# Editing a nanobody against an alpha/beta fold hydrolase

The target was an alpha/beta fold hydrolase from Enterobacteriaceae, possibly just one domain of it.

Target sequence: MNTIYERGASPFIPGFELRDVVLENGIMLRVAIGGSGAPLVMLHGHPQNHVTWRKVAPELAKYYTVILPDLRGYGDSSKPASDETHRPYSKRVMANDIVMLMNALQIQTFSFIGDG

Starting nanobody: QVQLQESGGGLVQAGGSLRLSCAASGTSLYNLNMGWYRQAPGKERELVASIRLQVLKNYADSVKGRFTISRDNAKNTVYLQMNSLKPEDTAVYYCAVPRGRGGASADEYDYWGQGTQVTVSS

Predicted complex (target, then binder):
Amino acid sequence: MNTIYERGASPFIPGFELRDVVLENGIMLRVAIGGSGAPLVMLHGHPQNHVTWRKVAPELAKYYTVILPDLRGYGDSSKPASDETHRPYSKRVMANDIVMLMNALQIQTFSFIGDG
Amino acid sequence: QVQLQESGGGLVQAGGSLRLSCAASGTSLYNLNMGWYRQAPGKERELVASIRLQVLKNYADSVKGRFTISRDNAKNTVYLQMNSLKPEDTAVYYCAVPRGRGGASADEYDYWGQGTQVTVSS
Repeated sequence: MNTIYERGASPFIPGFELRDVVLENGIMLRVAIGGSGAPLVMLHGHPQNHVTWRKVAPELAKYYTVILPDLRGYGDSSKPASDETHRPYSKRVMANDIVMLMNALQIQTFSFIGDG
Repeated sequence: QVQLQESGGGLVQAGGSLRLSCAASGTSLYNLNMGWYRQAPGKERELVASIRLQVLKNYADSVKGRFTISRDNAKNTVYLQMNSLKPEDTAVYYCAVPRGRGGASADEYDYWGQGTQVTVSS
């Protein structure tokens, strides 16, 4: 079961709303969402958060539904403990979070832009 | 050309229910941000409910728990289910679709329907 919580308007990205999305694996992702149209997911790099997109996201929101998650361990998303293996923060685990996020939002097809 | 057609308005007793529909032609509503607005005589138009994607819904405080927005992409239609209606819900209800812009404010919607009257009597 996926649970999506309202968290009000983004204080940093005009026209965007904030949501907290609890994924099937128990991770909660903070997501900024704005715009209308085909879904476009924009993934920040280390050590950033979704606000790194603040200067471009409003323009893209004219053409897309723009979805800006904080990846696990960053921003306002869940920060599970890392251990000596670092597996909780592997690229595969973090990519699976994005798949689960799209499922929670009932998005079947989307484009994405990553920063590394 | 985008055209929006509201339907389902009418006269209803307080405590009753209505379902409004907004059917679109000239564009697919799939993934579009959609809003229902209302305007009572002498008052400003206000947002009642909005939907982004399939699941991201927002409601005015005055209607939370009573109204539900939904969409049926196969029918290219958005709905507003209005339960437990009160006389203060009396207004003309409009649906709106942004044209290449996203947002929650009326200033960012480019297409509006002609409206459907909802009248709630005591």

The site spanned strands bearing Glu17 and Arg19, a loop from Gly35 to Gly37, a largely hydrophobic patch around Ile33, Thr65, Leu105 and Ile107, and a helix bearing Lys62. Numbering is sequential along each chain, not by an antibody scheme. All structures and binding effects here were computed, not measured.

## Asn31→Met + Arg52→Val + Arg101→Trp

The binder's Asn31, in CDR1, shared a backbone hydrogen bond with target Gly37. Arg52, in CDR2, formed a salt bridge with target Glu17, and Arg101, in CDR3, lay near target Lys62.

This variant was predicted to bind far more loosely. No reliable pose emerged, perhaps because valine could not replace the salt bridge.

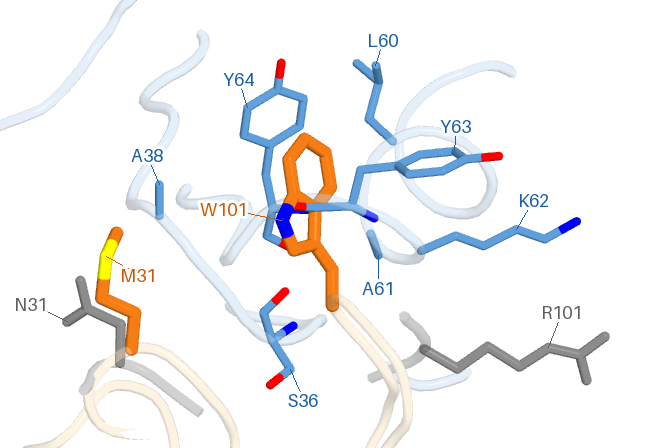
Arg101→Trp and Asn31→Met are laid onto the earlier pose, with old side chains gray, new ones orange, and target residues, including Ala38 and Lys62, blue. Only one of the repeated predictions is pictured each time, with dashes for its possible hydrogen bonds; the text counts only contacts that most of the models share.

## Asn33→Asp + Leu53→Ile + Gly102→Ala

The binder's Asn33 backbone bonded to target Ser36, Leu53 rested against target Thr65 and Ile107, and Gly102 grazed the site.

So edited, the binder was expected to bind much less strongly. It could not be placed with confidence, leaving the cause unresolved.

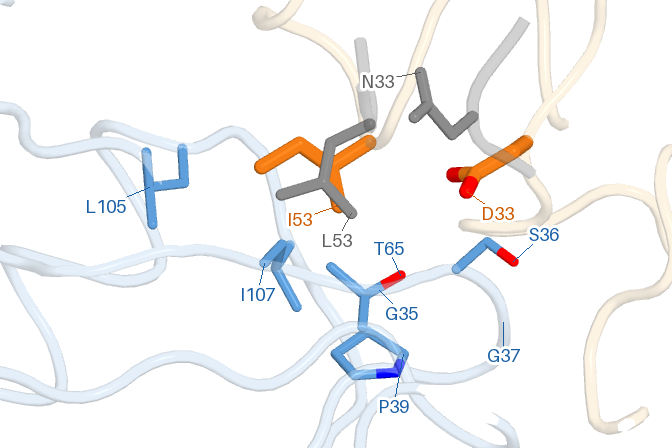
Leu53→Ile and Asn33→Asp appear with target Ser36, Thr65 and Ile107.

## Leu32→Ile + Arg52→Lys + Asn58→Phe + Pro98→Met

The binder's Leu32 and Pro98 brushed target Ser36, Arg52 paired with target Glu17, and Asn58 hydrogen-bonded to target Glu17 and Arg19.

These edits gave far looser predicted binding and no dependable pose. Lysine keeps arginine's charge but may not reproduce its hydrogen bonds, and phenylalanine may have suited the charged surroundings poorly.

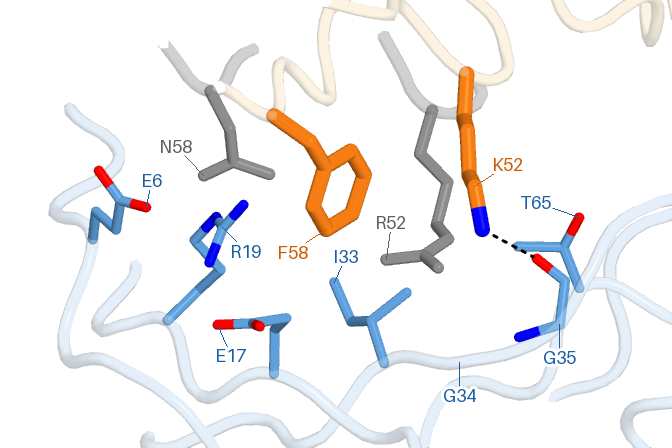
Arg52→Lys and Asn58→Phe appear with target Glu17 and Arg19.

## Asn58→Ser + Gly100→Tyr + Arg101→Gly

The binder's Asn58 bonded to target Glu17 and Arg19, Gly100 had no lasting contact, and Arg101 sat near target Lys62.

Predicted binding improved, making this the running best. Ser58 hydrogen-bonded to target Glu6, while target Lys62 met the Tyr100 side chain and shared a backbone hydrogen bond with Gly101. Relieving repulsion between positive charges plausibly helped, though no edit was isolated.

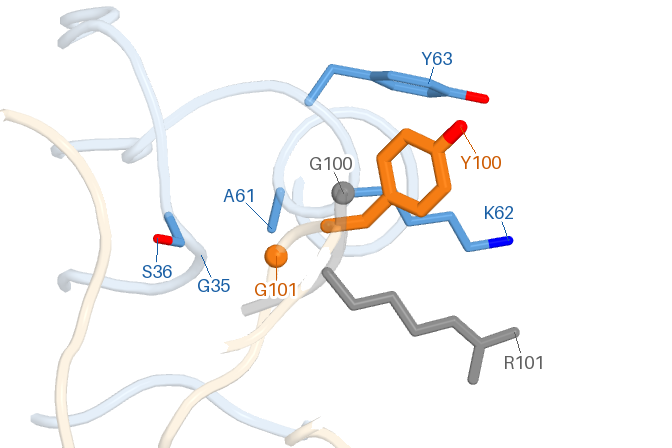
Arg101→Gly and Gly100→Tyr appear with target Ala61 and Lys62.

## Leu32→Ile + Leu53→Ala + Gly101→Ala

The binder's Leu32 skimmed target Ser36, Leu53 covered target Thr65 and Ile107, and Gly101 held the new backbone bond.

The variant was modelled as binding far more loosely than the running best. Its placement was uncertain; alanine may have been too small at 53 or restricted the backbone at 101.

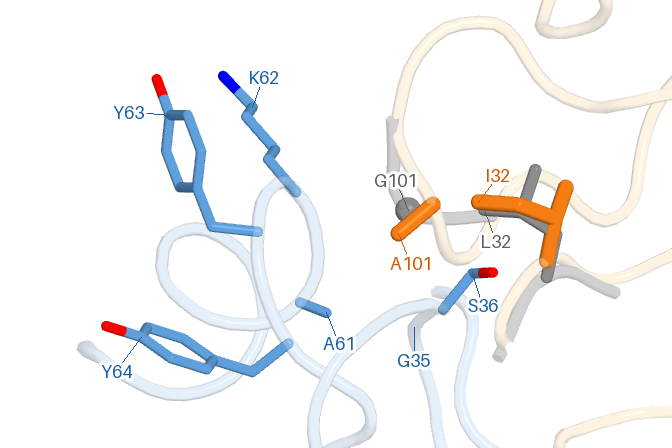
Gly101→Ala and Leu32→Ile appear with target Ser36 and Lys62.

## Asn33→Thr + Arg52→Leu + Tyr100→Phe + Gly102→Ala

The binder's Asn33 bonded to target Gly35 and Ser36, and Arg52 to target Glu17 and Gly35. Tyr100 leaned on target Lys62, while Gly102 made only glancing contact.

With these edits, it was predicted to bind less strongly. Thr33 preserved its contacts, but Leu52 lay against only target Ile33, Phe100 and Ala102 merely grazed the helix, and Ser58 lost its hydrogen bond. The missing polar interactions probably contributed.

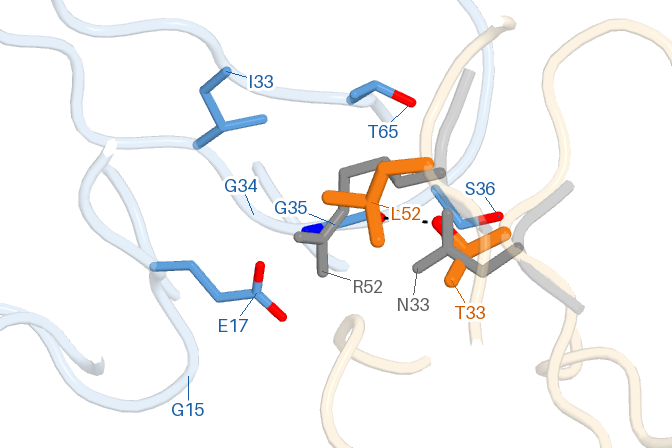
Arg52→Leu and Asn33→Thr appear with target Glu17, Ile33 and Ser36.

## Gln54→Leu + Lys57→Arg + Gly101→Leu

The binder's Gln54 brushed target Gln106, while the Lys57 and Gly101 backbones bonded to target Arg19 and Lys62, respectively.

The computed result was much looser binding, without a trustworthy pose. Leucine at 101 may have disfavored a loop shape open to glycine.

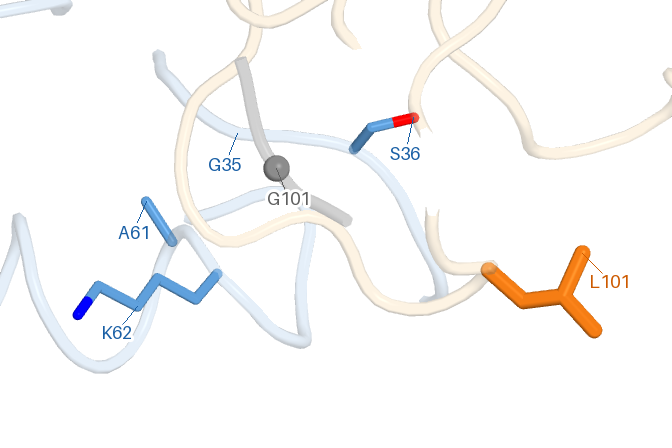
Gly101→Leu is laid onto the earlier pose beside target Ala61 and Lys62.

## Leu56→Tyr + Pro98→Asn + Tyr100→Trp

The binder's Leu56 nestled among target Ile4, Arg19, Ile33 and Leu105. Pro98 skimmed target Ser36, and Tyr100 met target Lys62.

Predicted binding suffered greatly. No pose was convincing, possibly because tyrosine crowded the space that leucine had filled.

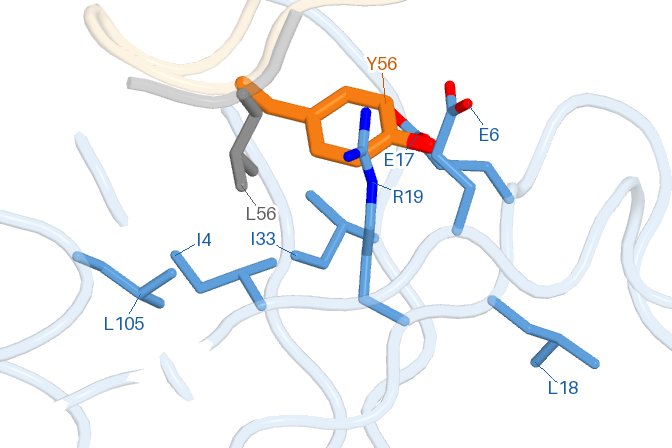
Leu56→Tyr is laid onto the earlier pose among target Ile4, Arg19, Ile33 and Leu105.

## Arg52→Ala + Leu53→Ala + Tyr100→Arg

The binder's Arg52 paired with target Glu17, Leu53 lay on the hydrophobic patch, and Tyr100 touched target Lys62.

This variant was expected to bind far more loosely. It had no reliable placement; two truncated contact residues and a positive charge near lysine could each have contributed.

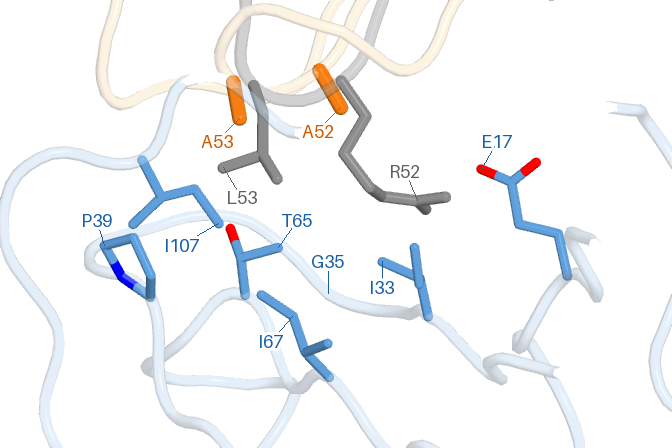
Arg52→Ala and Leu53→Ala are laid onto the earlier pose near target Glu17, Thr65 and Ile107.

## Asn33→Ala + Lys57→Thr + Arg99→Leu + Tyr100→Gln

The binder's Asn33 bonded to target Gly35 and Ser36, and the Lys57 backbone to target Arg19. Arg99 had no persistent partner, and Tyr100 rested on target Lys62.

So edited, the binder was predicted to bind more strongly and became the running best. Ala33 and Thr57 kept their backbone bonds, and Val55 gained contact with target Ile4. However, position 33 lost its bond to target Gly35, Arg52 left target Thr65, and Gln100 only brushed target Lys62. These contacts did not clearly explain the gain.

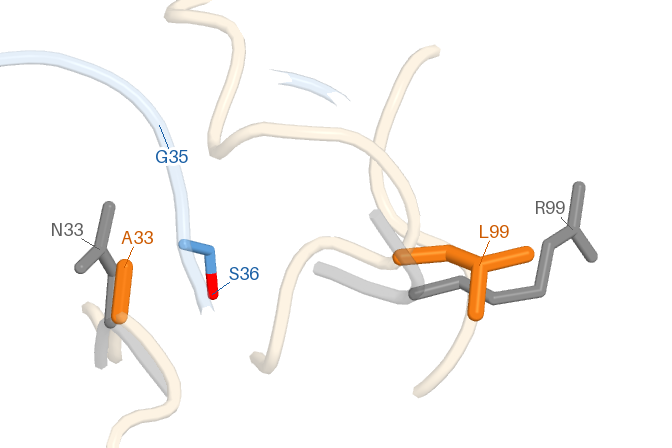
Asn33→Ala and Arg99→Leu appear with target Gly35 and Ser36.

## Asn31→Asp + Arg52→Leu + Ser58→Asp

The binder's Asn31, Arg52 and Ser58 bonded to target Gly37, Glu17 and Glu6, respectively.

These edits brought far looser modelled binding and no credible pose. Removing a positive charge and adding a negative one near the target's glutamates was probably unfavorable.

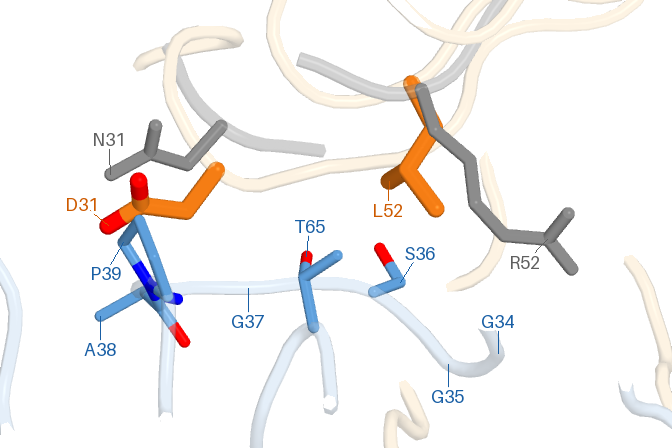
Arg52→Leu and Asn31→Asp are laid onto the earlier pose near target Gly35 and Gly37.

## Asn31→Ile + Leu53→Met + Leu56→Ala + Gly102→Val

The binder's Asn31 held target Gly37, both leucines covered the hydrophobic patch, and Gly102 grazed target Ser36.

Computed binding suffered badly, and the pose was unresolved. Disrupted hydrophobic packing was one plausible cause.

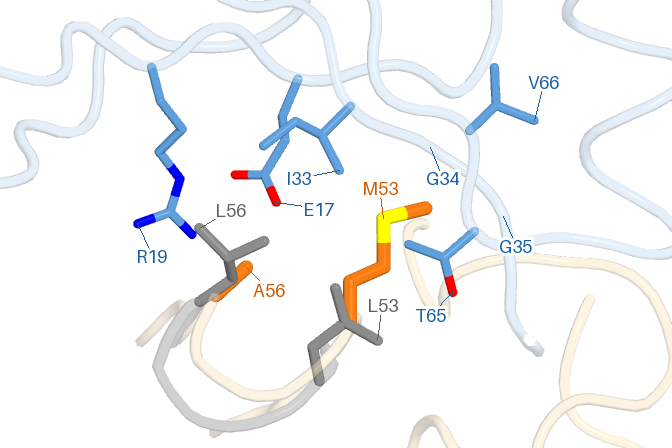
Leu53→Met and Leu56→Ala are laid onto the earlier pose near target Arg19, Ile33 and Thr65.

## Leu32→Phe + Arg52→Gln + Gln100→Asn

The binder's Leu32 skimmed target Ser36 and Gly37, Arg52 bonded to target Glu17 and Gly35, and Gln100 brushed target Lys62.

The variant was predicted to bind much more loosely. Phe32 pressed against the target loop, Asn100 still made little contact, and Gln52 kept the bond to target Gly35. Losing the salt bridge, Ser58's hydrogen bond and Ala33's packing likely outweighed the added contact.

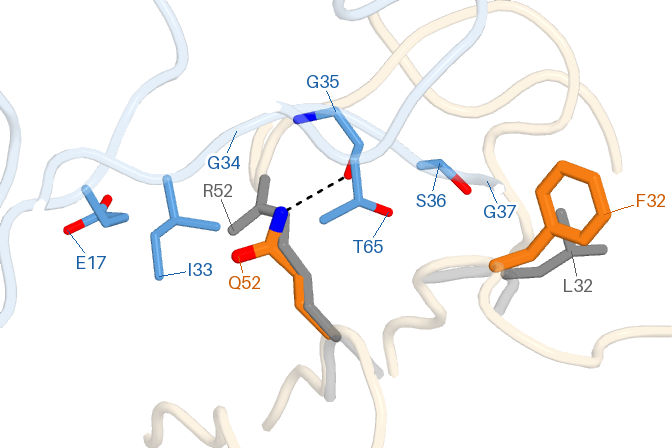
Arg52→Gln and Leu32→Phe appear with target Glu17, Gly35 and Ser36.

## Arg52→Phe + Val55→Ala + Ser58→Ile + Tyr59→Leu

The binder's Arg52 paired with target Glu17, and Val55 touched target Ile4, Leu105 and Gln106. Ser58 bonded to target Glu6, which Tyr59 grazed.

With these edits, it was expected to bind far less strongly. No firm pose emerged, perhaps because nonpolar replacements could not satisfy the glutamates.

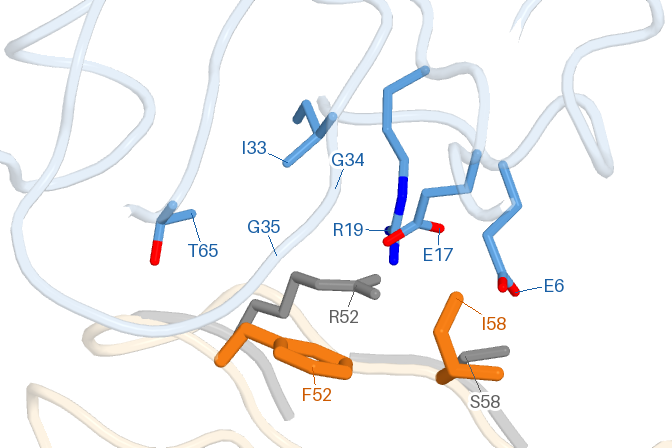
Arg52→Phe and Ser58→Ile are laid onto the earlier pose near target Glu6 and Glu17.

## Leu53→Pro + Ser58→Ala + Tyr59→Phe

The binder's Leu53 lay against target Pro39, Thr65 and Ile107. Ser58 bonded to target Glu6, with Tyr59 alongside.

The result was far looser predicted binding. Pro53 reached only target Thr65, Ala58 lost the hydrogen bond, Phe59 remained peripheral, and Ala33 and Val55 lost some packing. A new backbone bond from Gly101 to target Ala61 apparently could not compensate.

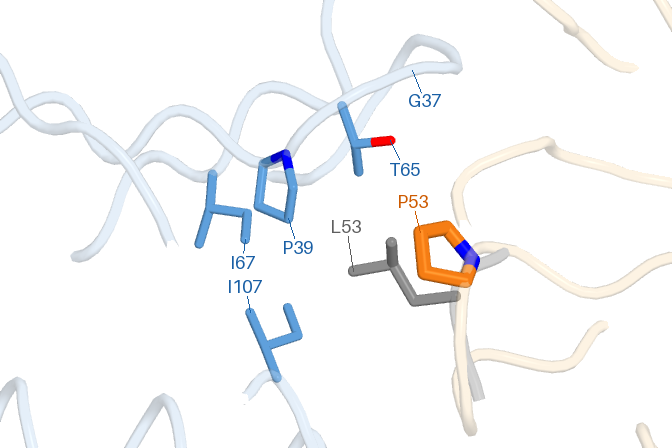
Leu53→Pro appears with target Pro39, Thr65 and Ile107.

## Leu32→Asn + Arg52→Gly + Ser58→Asn

The binder's Leu32 brushed the target loop, while Arg52 and Ser58 engaged target Glu17 and Glu6.

Modelled binding suffered severely, with no dependable pose. Asparagine had occupied position 58 at the start, so losing the arginine seemed a likelier cause.

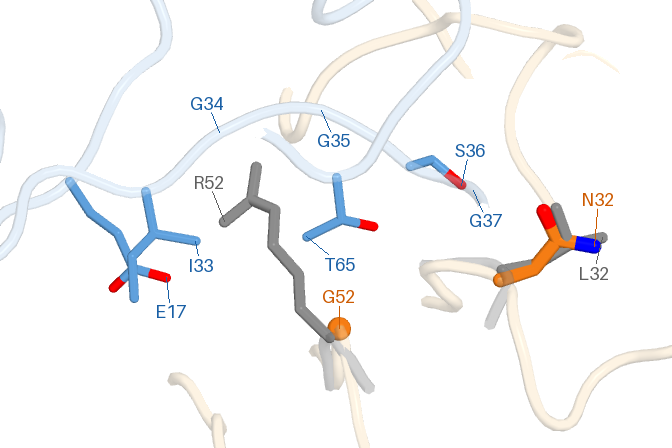
Arg52→Gly and Leu32→Asn are laid onto the earlier pose near target Glu17 and Ser36.

## Pro98→Ala + Ala104→Arg + Ser105→Arg

In the binder's CDR3, Pro98 skimmed target Ser36, while Ala104 and Ser105 had no lasting contacts.

This variant was predicted to bind more tightly and became the running best. The Ala98 backbone hydrogen-bonded to target Ser36, possibly using the amide hydrogen that proline lacks. Arg104 formed a salt bridge with target Glu6, while Arg105 found no steady partner. Either new bond could have helped.

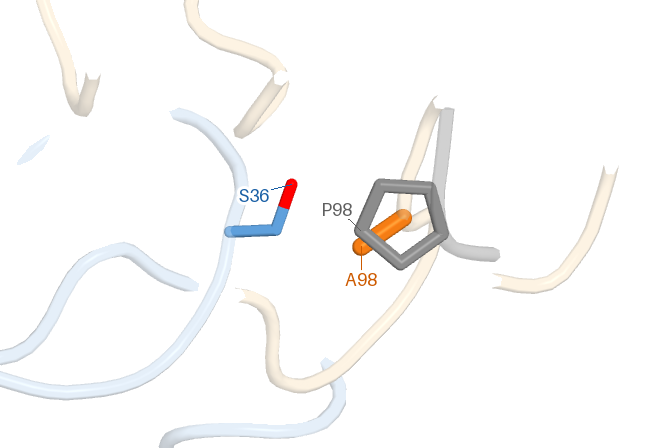
Pro98→Ala appears with target Ser36.

## The overall best design

The best design carried Asn33→Ala + Lys57→Thr + Asn58→Ser + Pro98→Ala + Arg99→Leu + Gly100→Gln + Arg101→Gly + Ala104→Arg + Ser105→Arg and was predicted to bind far more tightly than the start. In its confidently modelled interface, framework Lys64 also paired with target Glu6, and Gln100 rested on target Lys62.

Final sequence: QVQLQESGGGLVQAGGSLRLSCAASGTSLYNLAMGWYRQAPGKERELVASIRLQVLTSYADSVKGRFTISRDNAKNTVYLQMNSLKPEDTAVYYCAVALQGGGRRADEYDYWGQGTQVTVSS

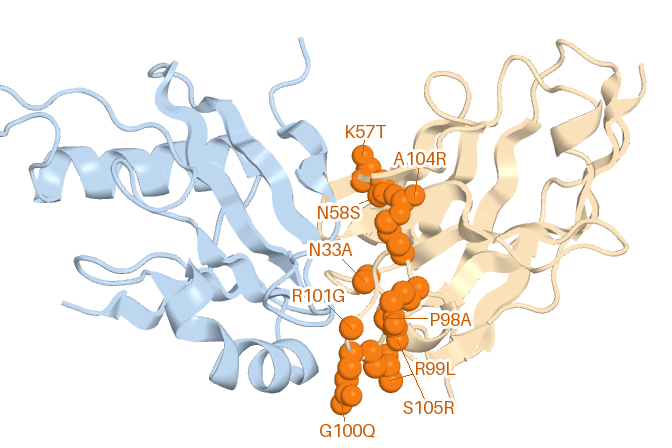
The whole final complex shows the target in pale blue, the binder in pale orange, and side chains changed from the start as orange spheres.

## What this target wants

The predictions favored a preserved CDR2 core: arginine at binder position 52 facing target Glu17, and aliphatic Leu53, Val55 and Leu56 over the hydrophobic patch. Around it, they favored backbone hydrogen bonds from binder positions 31, 33, 57, 98 and 101, with alanine at 33 and 98 and glycine at 101. Target Glu6 was best met by a small hydroxyl side chain at binder position 58 and positive charges at 64 and 104.

They disfavored every variant that replaced the binder's Arg52, Leu53, Leu56 or Gly101, even conservatively, and suggested avoiding positive charge beside target Lys62 or negative charge beside its glutamates. Because edits always came in groups, these preferences for single positions remain inferences.